Interviewer: The target is a 3'-5' exonuclease from Lactobacillales: MKNKELIYWVDLTGPAVFDEIVRLTIMDINNNVLFNHTFNTKLVDWWYSDLNGIKPEETYNEQQFENYKNKIQTIFNHASKLITFNASTFFLEKQGINLINKQIIDLADPFRVAGDENDTIDNLCTYYGYKLPDNIYSRTGINYAKAINYCWHKMGSNRKA

The starting design is an 84-residue minibinder: SKEAEKAEILERQRIYMLEEDEEYAKKGKRLEARLERMLAEGEDPEEARADYEARLKRLDGAKEAMAKRFRKVFKRQLAEVDNQ

The predicted pose of the binder on its target:
């Protein structure tokens, strides 16, 4: 088994069990982008556009998640450790990705344990000094994945001290 | 039909509001657990309770902001059905 770490970022159409992944970005710890796509979804007009910065019309000409499923699975198969922020594996697994035996490190978990209500990627980035674009519609999945990677490295450096 | 489209929109609204209410209730329970830990660890009770109240106020504000967003989106979606 290869001991490889990957970063991933997921955007959803909404919070319900019938919602879908609308954007997935996967990156290695050296900032090499391995996957970065938005998806055509079954929902025509979904509710999280104001939160994720993705307008439904931007996805009309994209392929569905199903068309990428095998490629996504192959990428994840090379990793034993996955680092993310506020991205439950539920939607990946519901949409057919097998993540059994993967270590999932969610960088939002320390906020939840501490009872910090400001458990956002923006708060994490502010704490470690990483700047995301101010306009949510200018943010990309790559922006978020790089932010997670940066903060993960900062957390790792602190642990070594 | 328009009636069926509107009913679907209203059902999605109902489900989203329930899911968000449950999410904010979970966060509220975490704030309560945080206060209990601070008191058990010997923090000054007046300061611990002030911290809890400030965090709860911010959480309630975030919940209301999200509810306003959902209401705006659903109002727009319902209006679009009428304009078809």
């Amino acid at each position: 088994m290869k001991n490889k770490e990957l970063i991933y970022w997921v955007d959803l159409t909404g919070p319900a069990v019938f919602d879908e992944i609308v954007r997935l970005t996967i990156m290695d710890i050296n900032n090499n982008v391995l996957f970065n796509h938005t998806f055509n979804t079954k929902l025509v007009d979904w509710w999280y556009s104001d939160l994720n910065g993705i307008k439904p019309e931007e996805t009309y000409n994209e392929q569905q998640f199903e068309n990428y499923k095998n490629k996504i699975q192959t990428i994840f198969n090379h990793a034993s450790k996955l680092i993310t922020f506020n991205a439950s594996t539920f939607f990946l697994e519901k949409q057919g990705i097998n993540l059994i035996n993967k270590q999932i490190i969610d960088l939002a978990d320390p906020f939840r344990v501490a009872g910090d209500e400001n458990d956002t990627i923006d708060n994490l980035c502010t704490y470690y000094g990483y700047k995301l674009p101010d306009n949510i519609y200018s943010r990309t999945g790559i922006n978020y994945a790089k932010a997670i990677n940066y903060c993960w490295h900062k957390m790792g450096s602190n642990r070594k001290a | 039909s328009k009636e069926a489209e509107k009913a679907e929109i209203l059902e999605r609204q109902r489900i989203y509001m329930l899911e968000e209410d449950e999410e904010y209730a979970k966060k509220g329970k975490r704030l309560e657990a945080r206060l209990e830990r601070m008191l058990a660890e010997g923090e000054d009770p007046e300061e611990a309770r002030a911290d809890y109240e400030a965090r709860l106020k911010r959480l309630d504000g975030a919940k209301e902001a999200m509810a306003k967003r959902f209401r705006k989106v659903f109002k727009r979606q319902l209006a679009e059905v009428d304009n078809q």

Where do they meet?

Designer: The binder's two helices lie across a site made mostly of loops. The target offers a nonpolar patch of P15, A16, F18 and W47, an acidic area around D45 and D50, and a stretch from R112 to D119 that ends in more acids. Every structure here is computed, and every effect on binding is a model's assessment of the interface, not a measurement.

Interviewer: Each trial alters the template, meaning the best design so far. What does Y16K do?

Designer: Binder Y16 rests against target P15, A16, F18 and W47 and hydrogen-bonds to D19. With lysine, predicted binding is reduced, and the binder cannot be placed reliably. A flexible, charged chain is probably a poor substitute for a ring on this patch.

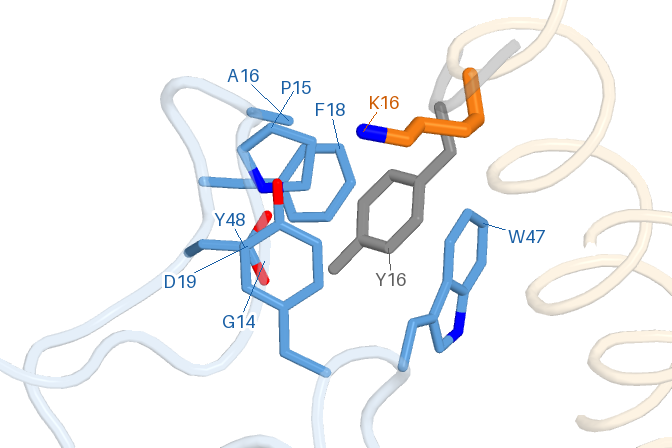
Y16K is overlaid on the template's pose near target P15, F18, D19 and W47, with the old side chain gray, the new one orange and target residues blue. Each close-up shows one of several predicted models, with close polar atoms joined by dashes; the discussion ignores those that don't recur across predictions.

Interviewer: And Y16N/F74H?

Designer: This replaces the same tyrosine, plus binder F74, which has no stable contact. The variant is predicted to bind worse and has no dependable pose. Asparagine seems too small and polar to cover the patch, though F74H may contribute.

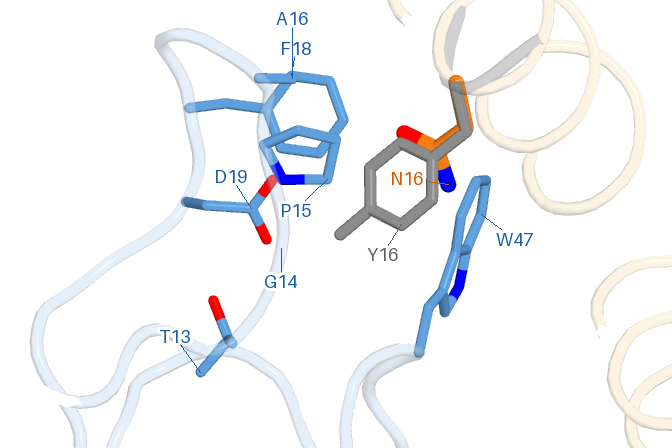
Y16N is overlaid on the template's pose near target P15, F18, D19 and W47.

Interviewer: What about R37Y?

Designer: Binder R37 hydrogen-bonds to the backbone of target V113. Predicted binding is reduced, with the placement left uncertain. Tyrosine presumably cannot reach a backbone carbonyl the way arginine does.

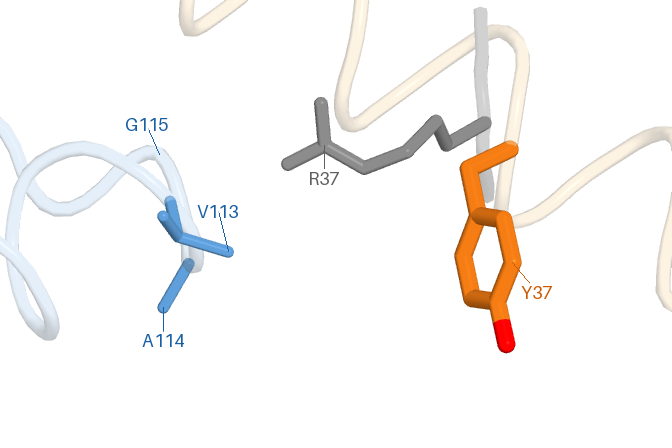
R37Y is shown beside target V113, A114 and G115.

Interviewer: How does R12M/Y16V fare?

Designer: Binder R12 lies against target F18, next to binder Y16 on the nonpolar patch. The pair is predicted to bind worse, and no trustworthy pose emerges. Losing the tyrosine ring could be enough to explain that, so methionine's effect is unclear.

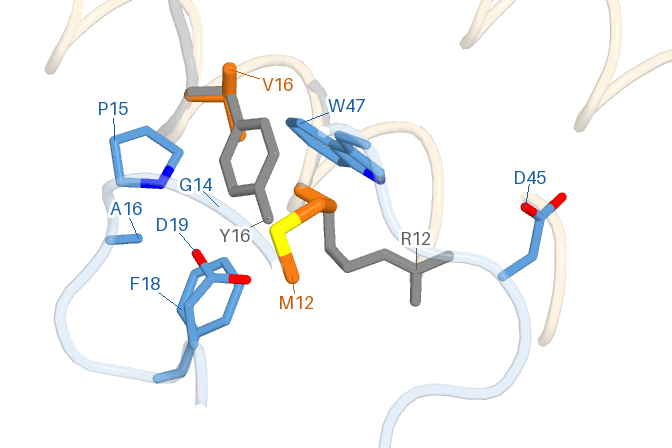
R12M/Y16V is overlaid on the template's pose near target P15, F18, D19 and W47.

Interviewer: What happens with R12E/F70I?

Designer: Besides binder R12 on target F18, this alters binder F70, which grazes target W47. Predicted binding is reduced, again without a reliable pose. Glutamate may be unwelcome near target D45, but the trial does not separate the changes.

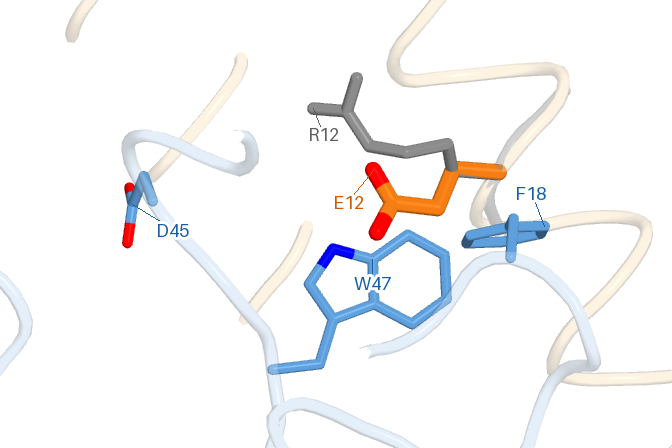
R12E is overlaid on the template's pose near target F18, D45 and W47.

Interviewer: And Q13V/R34F?

Designer: Binder Q13 has no lasting contact, while R34 touches target G115 and hydrogen-bonds to the backbone of A114. This variant is predicted to bind worse. Its contacts are too uncertain to read, but a phenylalanine side chain cannot make that hydrogen bond, which may matter.

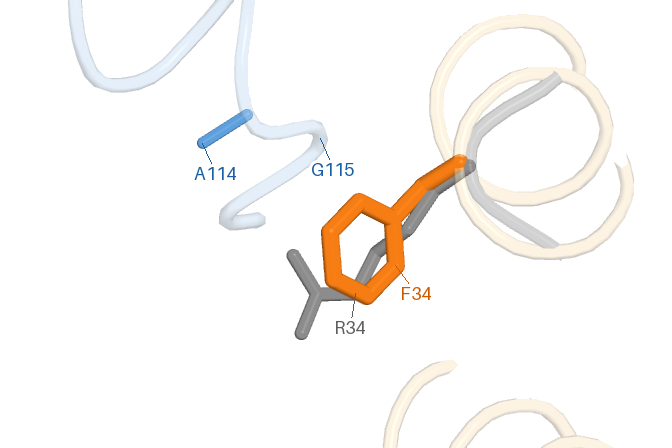
R34F is overlaid on the template's pose near target A114 and G115.

Interviewer: What does E80R do?

Designer: Binder E80 sits close to target D45, acid beside acid. Predicted binding is greatly improved, and this becomes the template. R80 lies against D45, forms a salt bridge with it and hydrogen-bonds to the backbone of target V44. Binder R76 also gains a hydrogen bond to target S49 and a salt bridge with D50. Turning repulsion into attraction likely settles this part of the second helix.

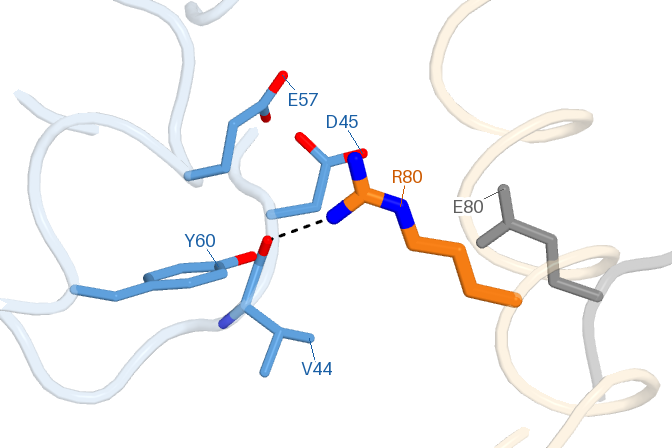
E80R is shown with target V44, D45 and Y60.

Interviewer: With R80 in place, what about E19I/F74Q?

Designer: Binder E19 touches target A16, and F74 now leans on target W47. The variant is predicted to bind better, so both changes are carried forward. I19 covers target P15 as well as A16, while Q74 makes no stable contact. Isoleucine plausibly suits that nonpolar surface better than an acid, although neither change is tested alone.

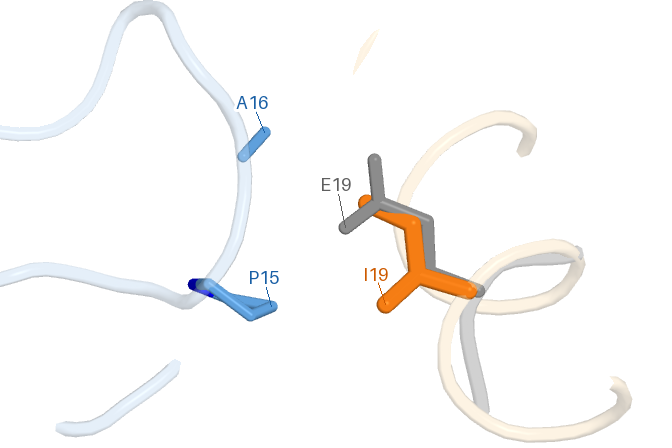
E19I is shown beside target P15 and A16.

Interviewer: How about R12W/R30Q?

Designer: Binder R12 rests on target F18, and R30 lies against target R112 despite their like charges. Predicted binding is greatly reduced. W12 meets target L43 instead of F18, Q30 only brushes target G115, and binder Y16 loses its packing against target D19. Bulky tryptophan may disturb the central patch, or R30's packing may be worth more than its charge costs.

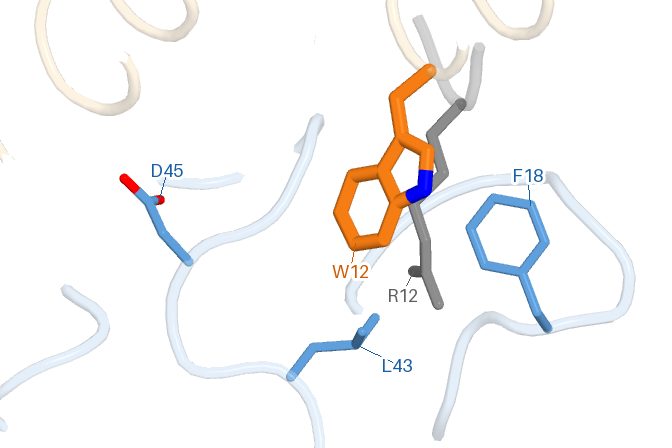
R12W is shown with target F18, L43 and D45.

Interviewer: And M66L?

Designer: Binder M66 contacts target W47. Predicted binding is essentially unchanged, so the template stays. Leucine loses that contact while binder F70 picks up target Y48, suggesting that this edge can rearrange at little cost.

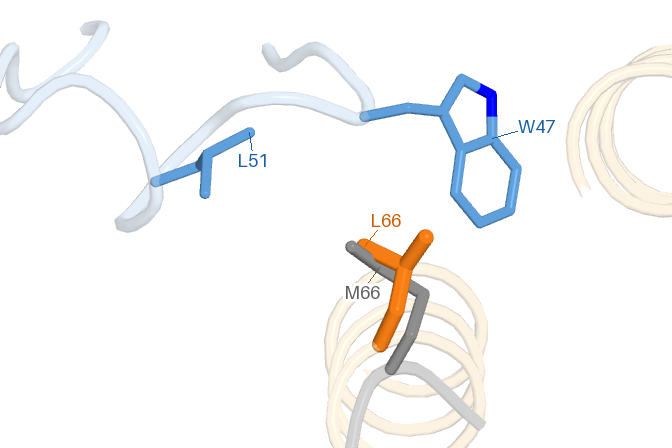
M66L is shown near target W47 and L51.

Interviewer: What comes of L56R/Q74K?

Designer: Neither binder residue has a persistent partner on the target. The variant is predicted to bind about as well and is not kept. R56 finds no lasting partner and K74 only skims target W47, which probably explains the indifference.

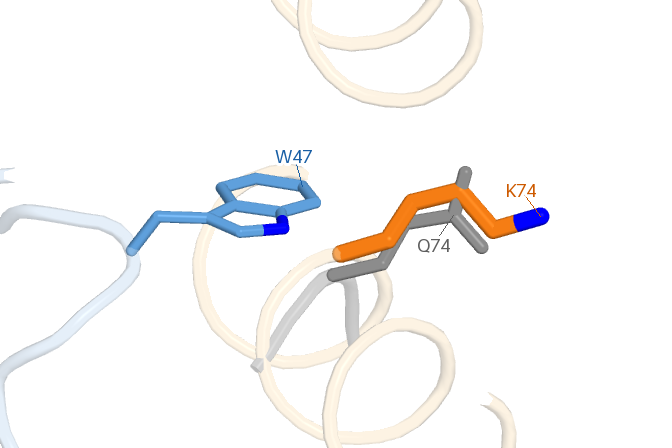
Q74K is shown near target W47.

Interviewer: What about R12G/R34K?

Designer: Binder R12 sits on target F18, and in this template R34 just grazes target A114, G115 and D116. Predicted binding is reduced. G12 gives up F18 and scarcely reaches target W47, while K34 settles against G115. Salt bridges gained elsewhere do not compensate. Glycine removes a packing side chain and can loosen a helix, making it the likelier cause, though it is not isolated.

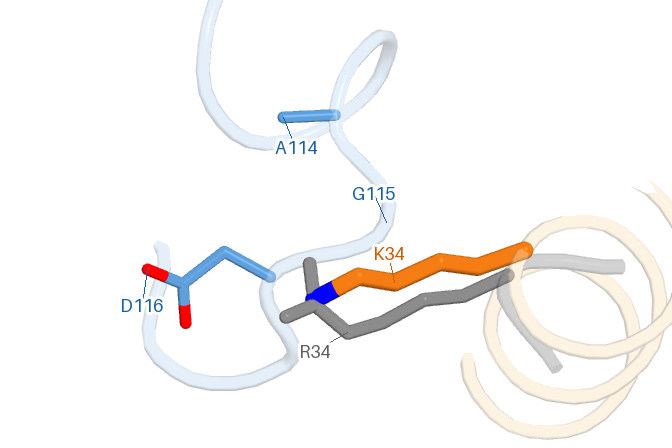
R34K is shown beside target A114, G115 and D116.

Interviewer: And E20W?

Designer: Binder E20 lightly touches target P15, W47 and Y48. The change leaves predicted binding about the same and is not adopted. Tryptophan finds no stable contact, so being near a nonpolar patch is apparently not enough.

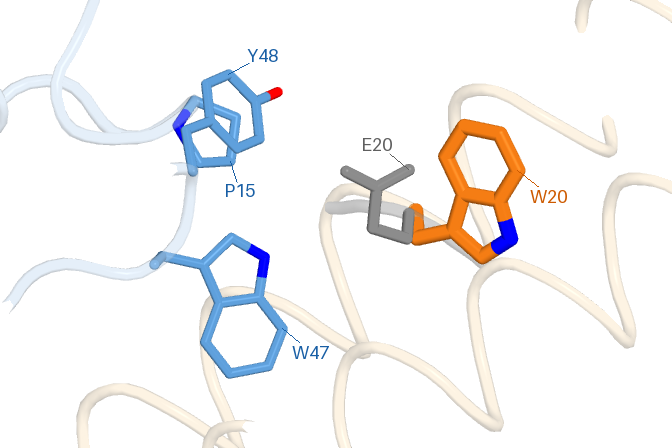
E20W is shown near target P15, W47 and Y48.

Interviewer: How does E41R/G61A compare?

Designer: Neither binder position engages the target. Predicted binding is practically unchanged, and the template stands. The new residues find no partners either, as expected away from the interface.

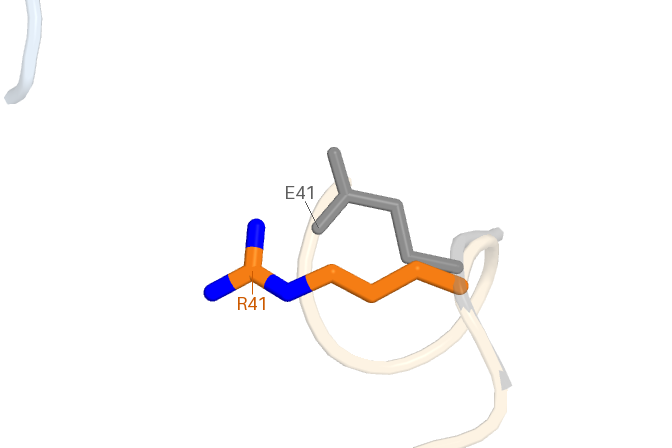
E41R is shown with no target residue close enough to draw.

Interviewer: What about R12Y/R80H?

Designer: Binder R12 rests on target F18, while R80 forms a salt bridge with target D45 and hydrogen-bonds to target Y60 and the V44 backbone. The pair is predicted to bind worse. Y12 keeps F18, but H80 only touches V44. Losing the salt bridge and hydrogen bonds without a nearby replacement may be responsible, though R12Y could contribute.

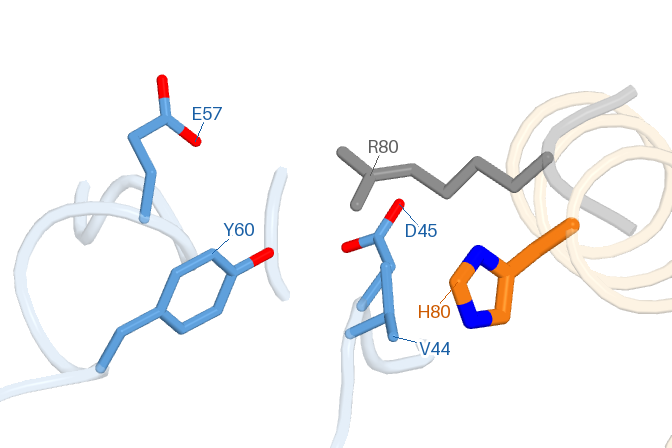
R80H is shown with target V44, D45 and Y60.

Interviewer: What does R58H do?

Designer: Binder R58 lies against target E117 and forms a salt bridge with it. The variant is predicted to bind similarly, so arginine stays. H58 hydrogen-bonds to E117 and touches both it and target N118. One polar contact seems to stand in for another.

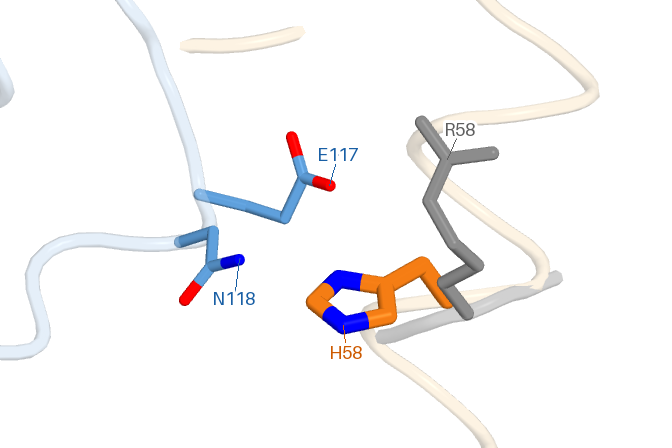
R58H is shown beside target E117 and N118.

Interviewer: And Q77K/R80Y?

Designer: Binder Q77 touches target D45, while R80 bridges to that acid and hydrogen-bonds to target Y60 and the V44 backbone. Predicted binding is about unchanged, and neither change is kept. Y80 only rests against V44, but K77 hydrogen-bonds to the D45 backbone and meets target W47. Lysine may restore the positive charge this area loses.

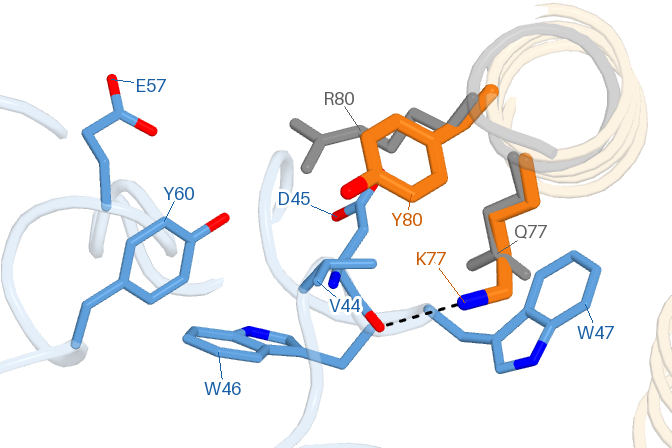
Q77K/R80Y is shown with target V44, D45, W47 and Y60.

Interviewer: What happens with R55Y/Q74E?

Designer: Binder R55 forms a salt bridge with target E117, and Q74 has no regular partner. Predicted binding is improved, making this the template. Y55 lies along target G115, D116 and E117, while E74 hardly reaches target W47. Binder I9, R12 and Q13 also gain contacts with W47. The ring's broad fit against the loop is a plausible cause, but the trial does not separate the two changes.

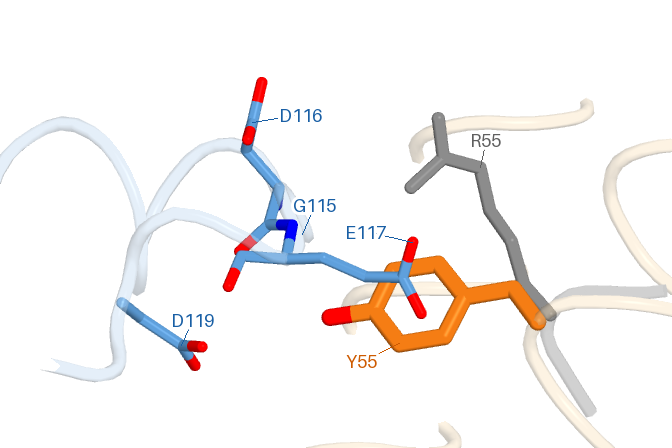
R55Y is shown beside target G115, D116, E117 and D119.

Interviewer: Which design comes out best overall?

Designer: It carries E19I/R55Y/F74E/E80R and is predicted to bind far better than the start, with a confidently modelled interface: SKEAEKAEILERQRIYMLIEDEEYAKKGKRLEARLERMLAEGEDPEEARADYEAYLKRLDGAKEAMAKRFRKVEKRQLARVDNQ

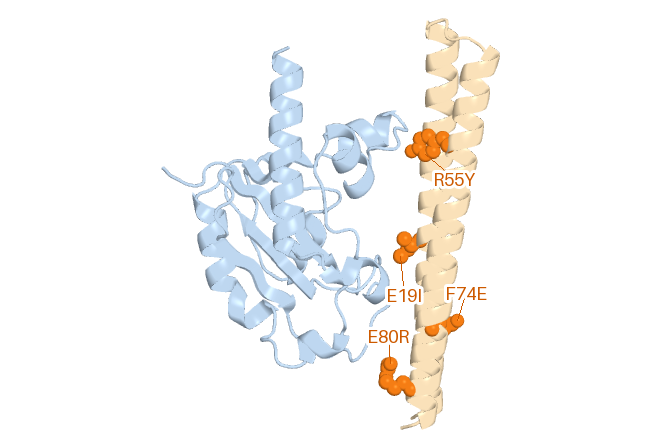
The final complex shows the target in pale blue, the binder in pale orange and the side chains that differ from the start as orange spheres.

Interviewer: So what does this target want from a binder?

Designer: The predictions favor covering target P15, A16, F18 and W47, with binder Y16 supplying a ring and a hydrogen bond to target D19, flanked on the binder by nonpolar I19 and the long side chain of R12. Near target D45 and D50 they favor positive charge, from binder R76 and R80. Along target V113 to E117 they favor binder R37 as a hydrogen-bond donor to the backbone, probably a ring at binder position 55, and a polar partner at 58.

They disfavor an acid at binder position 80, losing the ring at 16, and tyrosine at 37. Every variant replacing R12 is also predicted to bind worse, though each carries another change too. Changes at positions that stay clear of the target offer little.